# Reading the interface between a minibinder and an OmpH family protein

The binder covers a mostly helical surface on an OmpH family outer membrane protein from Bacteroidota. One part of that surface presents acidic and polar side chains, and another offers aromatic and aliphatic groups around a short loop, with an arginine nearby. The 63-residue minibinder meets it with its first and third helices and the loop leading into the third.

Target sequence: MKPTVVTLFLFFCLSAVSFGQRFGYIDTQVILEKMPEYQEAEKELDRLAMNWQNEIDQMKKQLDSLKENYQAEEILLTPELKKEYLAEIKLKEDELREFQSNTFGYEGLLFLKRQELMKPIQDKLFKAAEKVAKQKKLSIVFDKAGDLVMLYTDPRHNYTDYVLEELGLGDPADTPR

Starting binder: QSPKDEFFEIFGQLNRTIDRGEPVDQALLKRFEELAEELKDGPYGEMIEYALQEVLDRIAAAQ

The two are predicted to dock like this:
């Protein structure tokens, strides 16, 4: 390859890099914990979970009582009555399992309610992050709390406080310009 | 992301993977189990254990 062709190729490669890709990162966990909407959502989810847990505990106590009564009476039961007792126990077990699935399972009420409450909070956070990214001319903003493993991050590229200020949650003494 | 938020995010991801019949990401499952262990003694402990066991049962049934 002629020296002039190598020189032109190297200049072209350097020109492509010269358009500089600016990026930063934020810690969405820190931001969420400071948002009042997140704190209220946590309280509501805790309340719902406790109420459903109490219902499950009552169903478990009823089931345990049926099992204890069967164990105490088993030797006195005819085969026909044993079958009826065991069928009642199975029905109660099925009712408990269905209730747990409908409340705490996949597509259950707690999981769906969490998604419902978190969506507008996440949307608000992402819109604030987008505004900060545009103002700071960032092409990419990584989430430090996200799935991507970040082995090292330079604190000078941390934009968490800018997003907090955009949300009106910044410490006035520490507010960046 | 809080450990609780991460747990529910992964809970959704694992179940969607199972619904699609795709191979379960073992690193993601390991993270899910680690979060369950971290959260087991908190206010959501029994729910965390139920959700963990449901995912494990679904994975076993899919094999």
């Amino acid at each position: 390859m002629k020296p002039t062709v190598v020189t032109l190729f190297l200049f072209f490669c350097l020109s492509a890099v010269s358009f500089g890709q600016r990026f930063g990162y934020i810690d969405t966990q820190v931001i969420l914990e400071k948002m009042p909407e997140y704190q209220e959502a946590e309280k509501e989810l805790d309340r719902l979970a406790m109420n459903w847990q109490n219902e499950i505990d009552q169903m478990k106590k009823q089931l345990d009582s049926l099992k204890e009564n069967y164990q105490a009476e088993e030797i006195l039961l005819t085969p026909e009555l044993k079958k009826e007792y065991l069928a009642e126990i199975k029905l109660k077990e099925d009712e408990l399992r269905e209730f747990q699935s409908n409340t705490f399972g996949y597509e259950g009420l707690l999981f769906l309610k969490r998604q419902e409450l978190m969506k507008p909070i996440q949307d608000k956070l992402f819109k604030a992050a987008e505004k900060v990214a545009k103002q700071k001319k960032l092409s990419i903003v990584f989430d430090k709390a996200g799935d991507l493993v970040m082995l090292y991050t330079d604190p000078r590229h941390n934009y968490t406080d800018y997003v907090l200020e955009e949300l009106g949650l910044g410490d006035p003494a520490d507010t960046p310009r | 992301q809080s450990p609780k938020d991460e747990f529910f995010e992964i809970f959704g991801q694992l179940n969607r993977t199972i619904d699609r019949g795709e191979p379960v990401d073992q690193a993601l499952l390991k993270r899910f189990e680690e979060l369950a262990e971290e959260l087991k003694d908190g206010p959501y402990g029994e729910m965390i254990e139920y959700a963990l066991q449901e995912v494990l049962d679904r994975i076993a049934a899919a094999q």

All structures and binding effects described here come from computation, and none has been measured.

## Trial 1: p.Gln13Asn

The replacement p.Gln13Asn makes predicted binding essentially no different. Neither amide keeps a steady contact with the target from this position on the binder's first helix, so shortening the side chain seems to matter little. Gln13 stays.

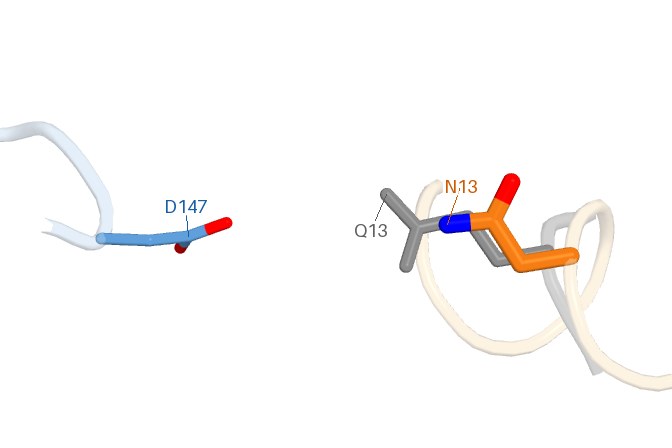
The p.Gln13Asn site with target Asp147, showing the old side chain in gray, the new one in orange and the target residue in blue. Dashes in these pictures mark polar contacts in a single prediction; only those that persist from model to model count as bonds in the text.

## Trial 2: p.Ala51Val

The model says p.Ala51Val weakens the interface. Ala51, on the binder's third helix, only grazes target Phe104, and the valine variant cannot be placed reliably. A branched side chain may crowd the site or strain the helix, though no contacts confirm this. Ala51 stays.

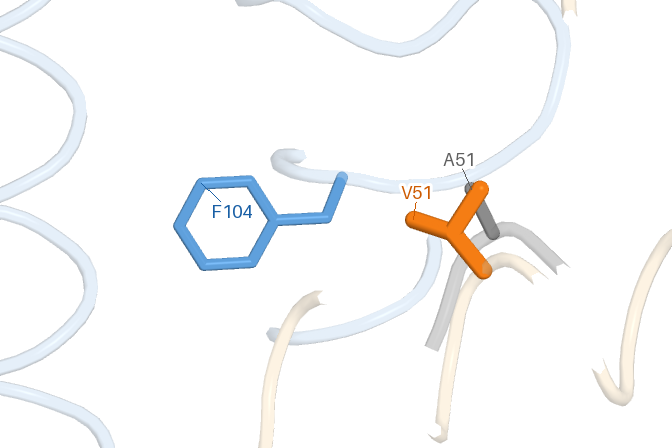
The p.Ala51Val site with target Phe104.

## Trial 3: p.Gln1Met

In the p.Gln1Met variant, predicted binding is stronger than in the best design so far. The binder's terminal glutamine brushes target Thr28, Gln29 and Ala145, whereas methionine brushes only Gln29. Binder Glu46 also loses its hydrogen bond to target Gln53. These contacts do not explain the gain, but Met1 is carried forward.

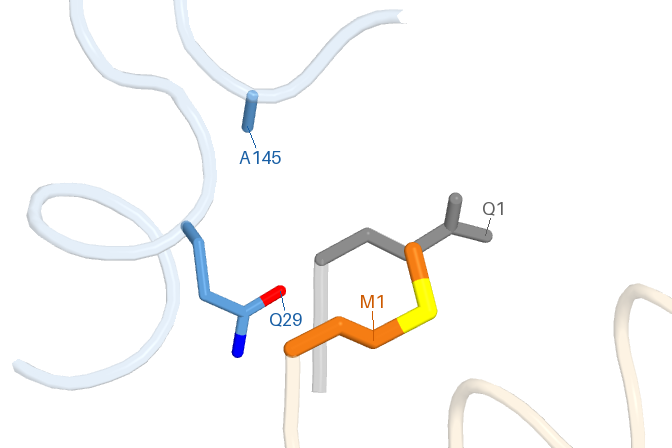
The p.Gln1Met site with target Gln29 and Ala145.

## Trial 4: p.Glu46Arg

Consider p.Glu46Arg: predicted affinity is neither appreciably raised nor lowered. On the binder's third helix, glutamate pairs with target Lys60 but lies near the like charge of Asp57. Arginine pairs with Asp57 instead, rests against target Gln53 and makes a backbone hydrogen bond to it. Binder Pro43 and Tyr44 gain contacts too, yet swapping salt bridges appears to be an even trade. Glu46 stays.

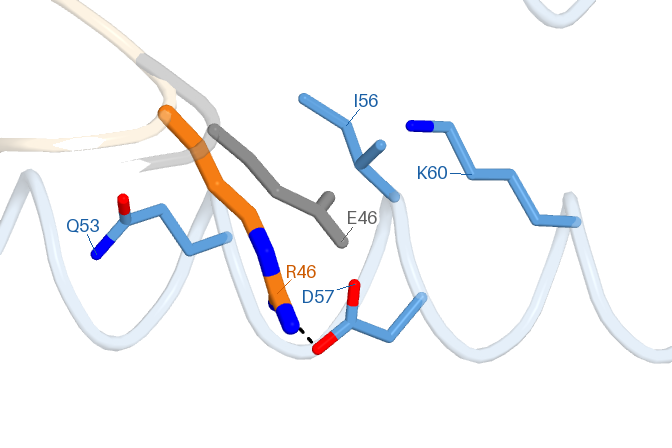
The p.Glu46Arg site with target Gln53, Ile56, Asp57 and Lys60.

## Trial 5: p.Asn15Met

The predicted affinity with p.Asn15Met trails that of the best design so far. Both side chains reach from the binder's first helix to lie against target Tyr106, but with methionine, binder Phe11 loses its packing against target Phe111. The longer residue may disturb its neighbour one turn away. Asn15 stays.

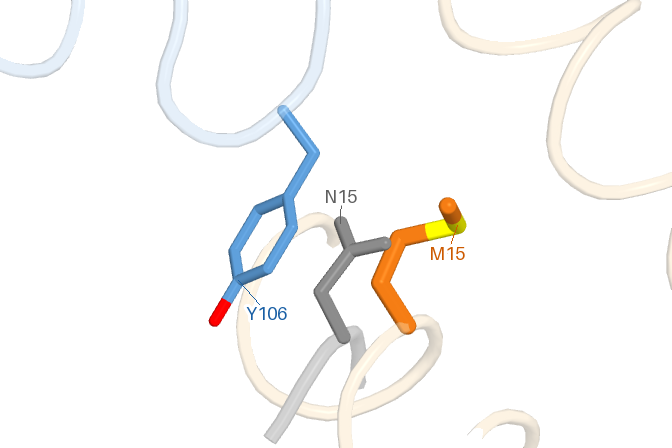
The p.Asn15Met site with target Tyr106.

## Trial 6: p.Phe11Leu

The replacement p.Phe11Leu makes predicted binding weaker. Phe11, on the binder's first helix, nestles against target Gly105, Tyr106 and Phe111, while leucine holds no lasting contact. Hydrophobicity alone seems insufficient without the reach and flat face of the ring. Phe11 stays.

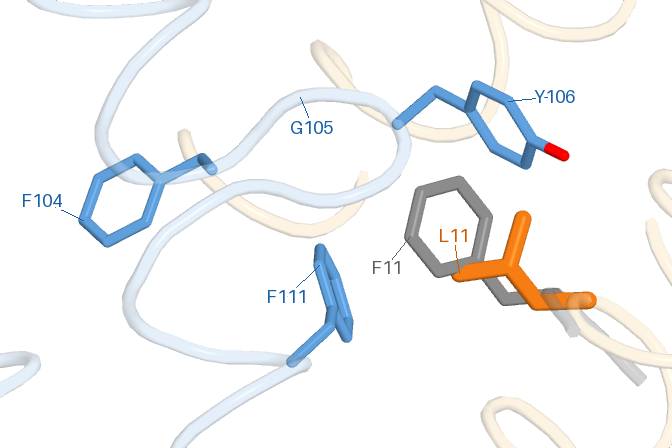
The p.Phe11Leu site with target Phe104, Gly105, Tyr106 and Phe111.

## Trial 7: p.Lys4Arg

The model says p.Lys4Arg leaves the interface about as strong as before. From the binder's first helix, either residue forms salt bridges with target Glu42 and Asp46. This acidic pair probably responds more to positive charge than to the group carrying it. Lys4 stays.

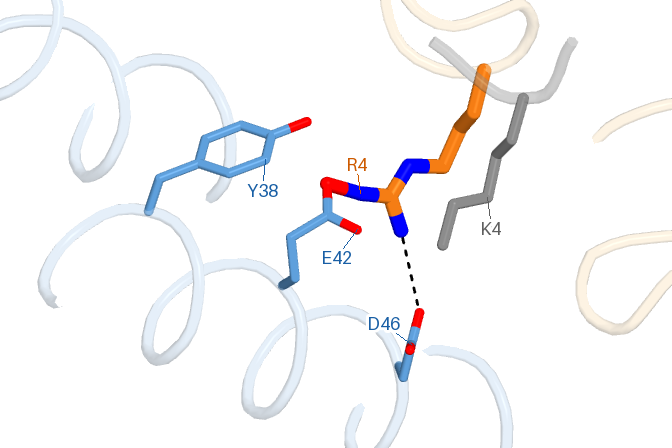
The p.Lys4Arg site with target Tyr38, Glu42 and Asp46.

## Trial 8: p.Asp19Val

In the p.Asp19Val variant, modelled binding is weaker than in the best design so far. Asp19, on the binder's first helix, hydrogen-bonds to target Tyr106 while sitting near the negative charge of Glu107. Valine has no steady partner, which suggests that losing the hydrogen bond outweighs any relief from repulsion. Asp19 stays.

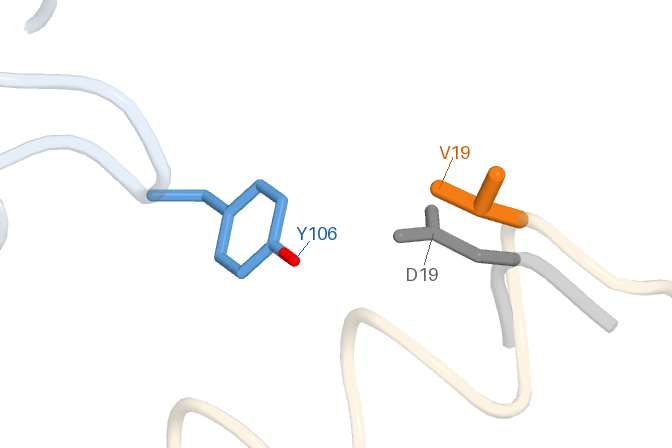
The p.Asp19Val site with target Tyr106.

## Trial 9: p.Pro43Lys

Consider p.Pro43Lys: relative to the best design so far, predicted affinity hardly moves. This proline in the binder's loop skims target Gln53, and lysine skims target Met50 instead. Binder Glu46 recovers its hydrogen bond to Gln53, without evident benefit. Pro43 stays.

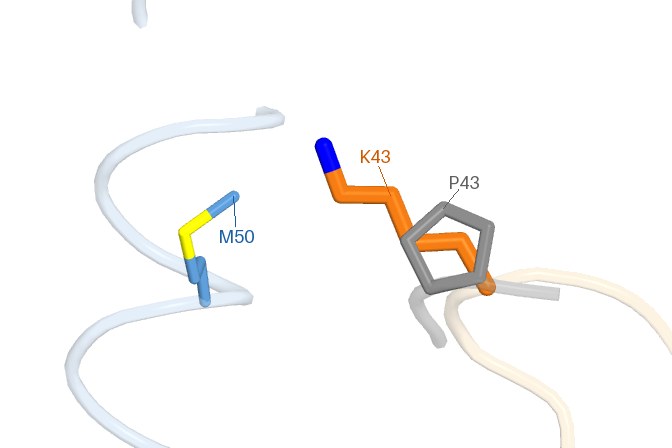
The p.Pro43Lys site with target Met50.

## Trial 10: p.Met47Ala

The predicted affinity conferred by p.Met47Ala exceeds that of the best design so far. Met47, on the binder's third helix, lies against target Phe104 and Leu110. Alanine keeps the Phe104 contact, and binder Tyr44 takes over the packing against Leu110. Less bulk may let the two surfaces settle together more comfortably. Ala47 is carried forward.

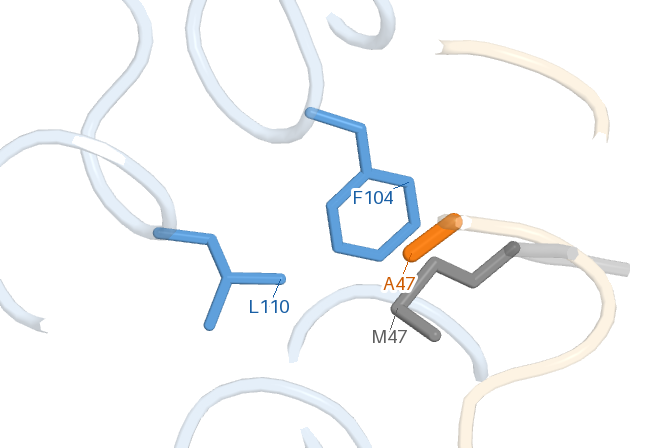
The p.Met47Ala site with target Phe104 and Leu110.

## Trial 11: p.Met1Thr

The replacement p.Met1Thr makes no real difference to predicted binding. In the best design so far, binder Met1 shares a hydrogen bond with target Ala145, backbone to backbone. Threonine has a backbone hydrogen bond to target Gln29 instead, plausibly an even exchange. Binder Glu6 also ceases to sit near the like charge of target Asp147. Met1 stays.

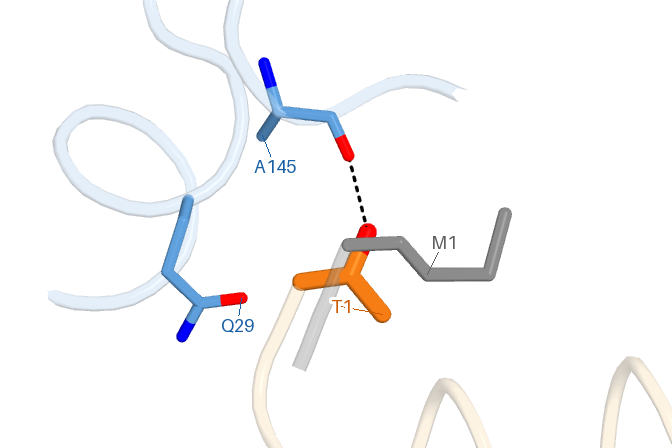
The p.Met1Thr site with target Gln29 and Ala145.

## Trial 12: p.Phe11Asn

The model says p.Phe11Asn weakens the interface. The binder ring's packing against target Gly105, Tyr106 and Phe111 dwindles to a glancing contact with Tyr106. Separating binder Glu6 from target Asp147 does not compensate. As with leucine, the likely cost is lost aromatic surface. Phe11 stays.

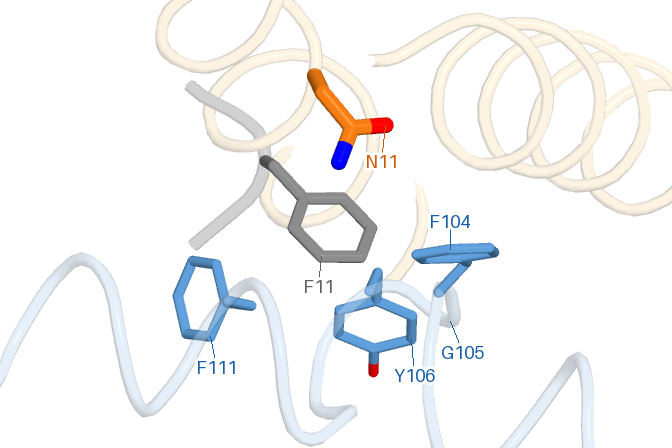
The p.Phe11Asn site with target Phe104, Gly105, Tyr106 and Phe111.

## Trial 13: p.Asn15Met

With p.Asn15Met, now in a binder carrying Ala47, predicted binding is weaker than in the best design so far. Contact with target Tyr106 again survives. Binder Glu46 gains a backbone hydrogen bond to target Gln53, but binder Tyr50 loses its bond to the backbone of target Ser101. In both backgrounds, methionine seems to unsettle a contact elsewhere. Asn15 stays.

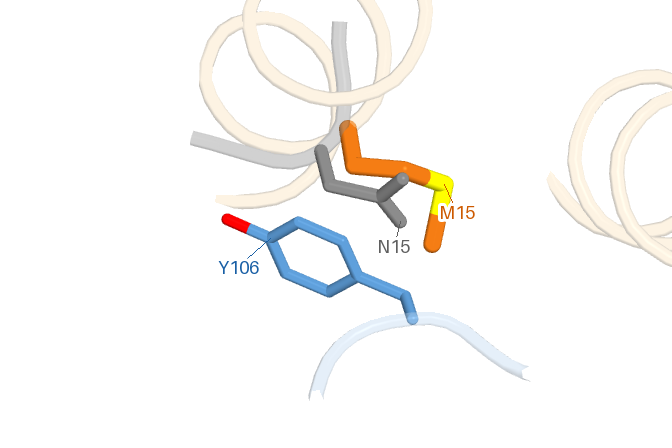
The p.Asn15Met site with target Tyr106.

## Trial 14: p.Arg16Lys

Consider p.Arg16Lys: expected affinity remains about level. Arg16, on the binder's first helix, makes only slight contact with target Tyr106 and Gln115, and lysine just reaches Tyr106. With the charge preserved at a peripheral site, little seems to be at stake. Arg16 stays.

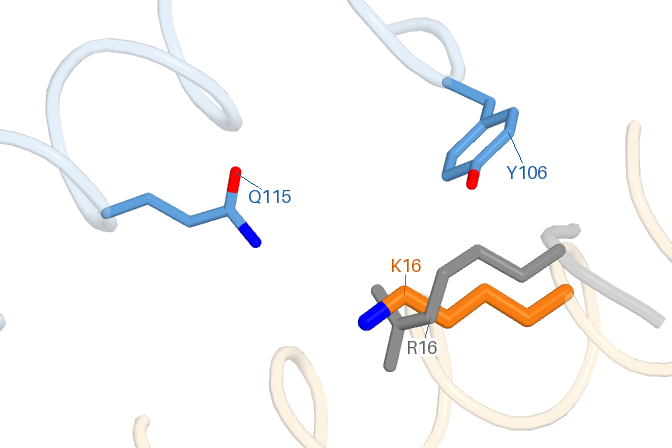
The p.Arg16Lys site with target Tyr106 and Gln115.

## Trial 15: p.Ala47Thr

The predicted affinity with p.Ala47Thr falls far below that of the best design so far. Binder Ala47 sits against target Phe104, but the threonine variant yields no trustworthy bound arrangement to inspect. Size alone is an unlikely cause, since the larger methionine is accommodated. Branching close to the helix backbone, or a hydroxyl on a nonpolar surface, could be responsible. Ala47 stays.

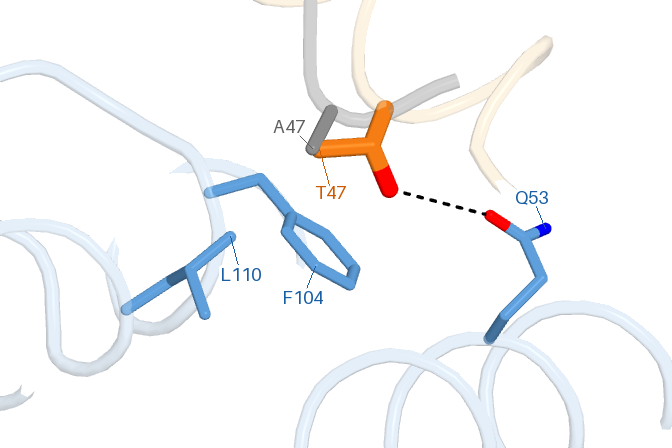
The p.Ala47Thr site with target Gln53, Phe104 and Leu110.

## Trial 16: p.Tyr44Gln

The replacement p.Tyr44Gln makes predicted binding stronger. From the binder's loop, tyrosine rests against target Leu45, Asp46 and Leu110 and hydrogen-bonds to Asp46. Glutamine lies against target Leu45 and Ala49 and hydrogen-bonds to both Asp46 and Arg114. Its amide has separate donor and acceptor groups, which probably suits a site between an acid and a base.

Elsewhere, binder Ser2 gains a hydrogen bond to target Tyr38, and binder Pro43 settles against target Asp46. Gln44 is carried forward.

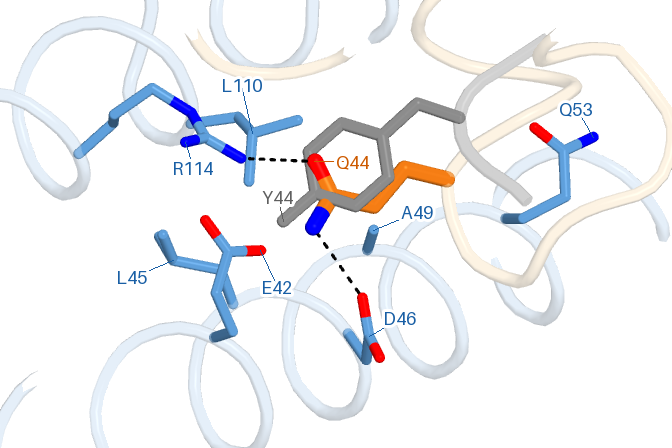
The p.Tyr44Gln site with target residues including Leu45, Asp46, Ala49, Leu110 and Arg114.

## Trial 17: p.Tyr50Leu

The model says p.Tyr50Leu weakens the interface. Tyr50, on the binder's third helix, spans target Gln100, Ser101, Phe104 and Gly105 and hydrogen-bonds to the Ser101 backbone. Leucine, shorter and lacking a hydroxyl, keeps only the contacts with Gln100 and Phe104. Tyr50 stays.

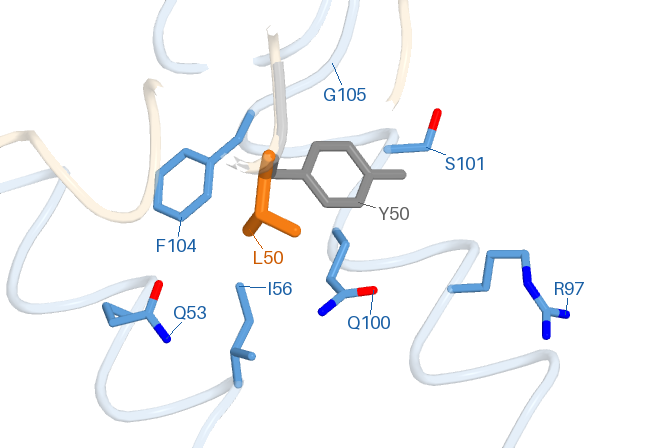
The p.Tyr50Leu site with target residues including Gln100, Ser101, Phe104 and Gly105.

## Trial 18: p.Tyr50Met

In the p.Tyr50Met variant, computed binding is weaker than in the best design so far. Methionine also retains target Gln100 and Phe104 while giving up Ser101 and Gly105. A flexible chain apparently cannot stand in for the ring and its hydrogen bond. The binder keeps Tyr50.

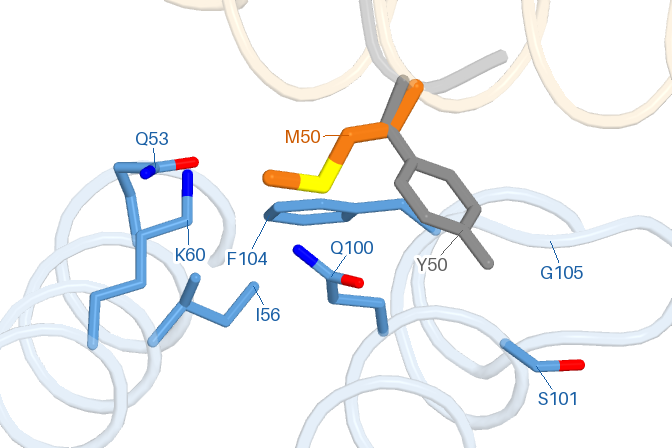
The p.Tyr50Met site with target residues including Gln100, Ser101, Phe104 and Gly105.

## Trial 19: p.Tyr50Gln

Consider p.Tyr50Gln: relative to the best design so far, predicted affinity is sharply lowered. Glutamine touches target Gln100 and Phe104, just as leucine and methionine do, so contacts alone do not explain the larger loss. Placing a polar amide against Phe104 may add a desolvation cost. The binder keeps Tyr50.

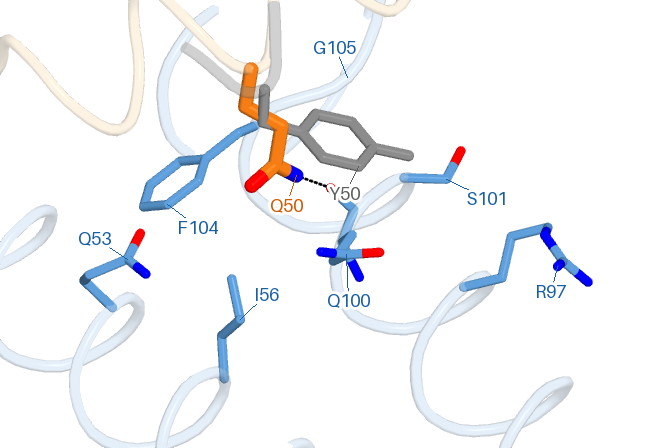
The p.Tyr50Gln site with target residues including Gln100, Ser101, Phe104 and Gly105.

## The design with p.Gln1Met + p.Tyr44Gln + p.Met47Ala

The best design overall carries these three replacements. Its predicted binding is far better than that of the starting binder, and its interface is modelled with confidence.

Final binder: MSPKDEFFEIFGQLNRTIDRGEPVDQALLKRFEELAEELKDGPQGEAIEYALQEVLDRIAAAQ

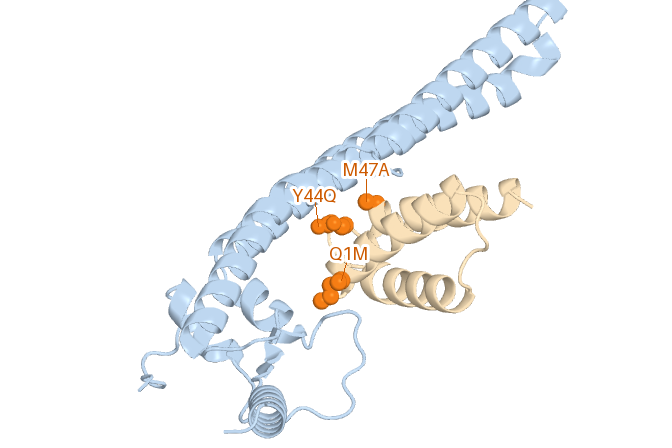
The whole final complex, with the target in pale blue, the binder in pale orange and the side chains that differ from the start as orange spheres.

## What this target wants from a binder

The predictions favor aromatic side chains around the target's Gly105 and Tyr106 loop. Binder Phe11 supplies a broad nonpolar face, and binder Tyr50 combines a ring with a hydrogen bond to the target backbone. Every nonaromatic replacement tried at either position lowers predicted affinity. Beside target Tyr106, the polar binder residues Asn15 and Asp19 are preferred to methionine and valine, respectively.

On the charged part of the surface, the predictions favor glutamine at binder position 44, linking target Asp46 and Arg114, and accept either lysine or arginine at position 4, facing target Glu42 and Asp46. Binder Asp5 and Phe8 also engage target Arg114, and binder Glu54 meets the target loop, though no trial tests them.

Against target Phe104, the predictions favor small alanines at binder positions 47 and 51. The residues to avoid are the beta-branched ones tried there, valine at 51 and especially threonine at 47. Methionine and threonine serve about equally at binder position 1, and positions 13, 16, 43 and 46 each tolerate the replacement tried with little predicted effect.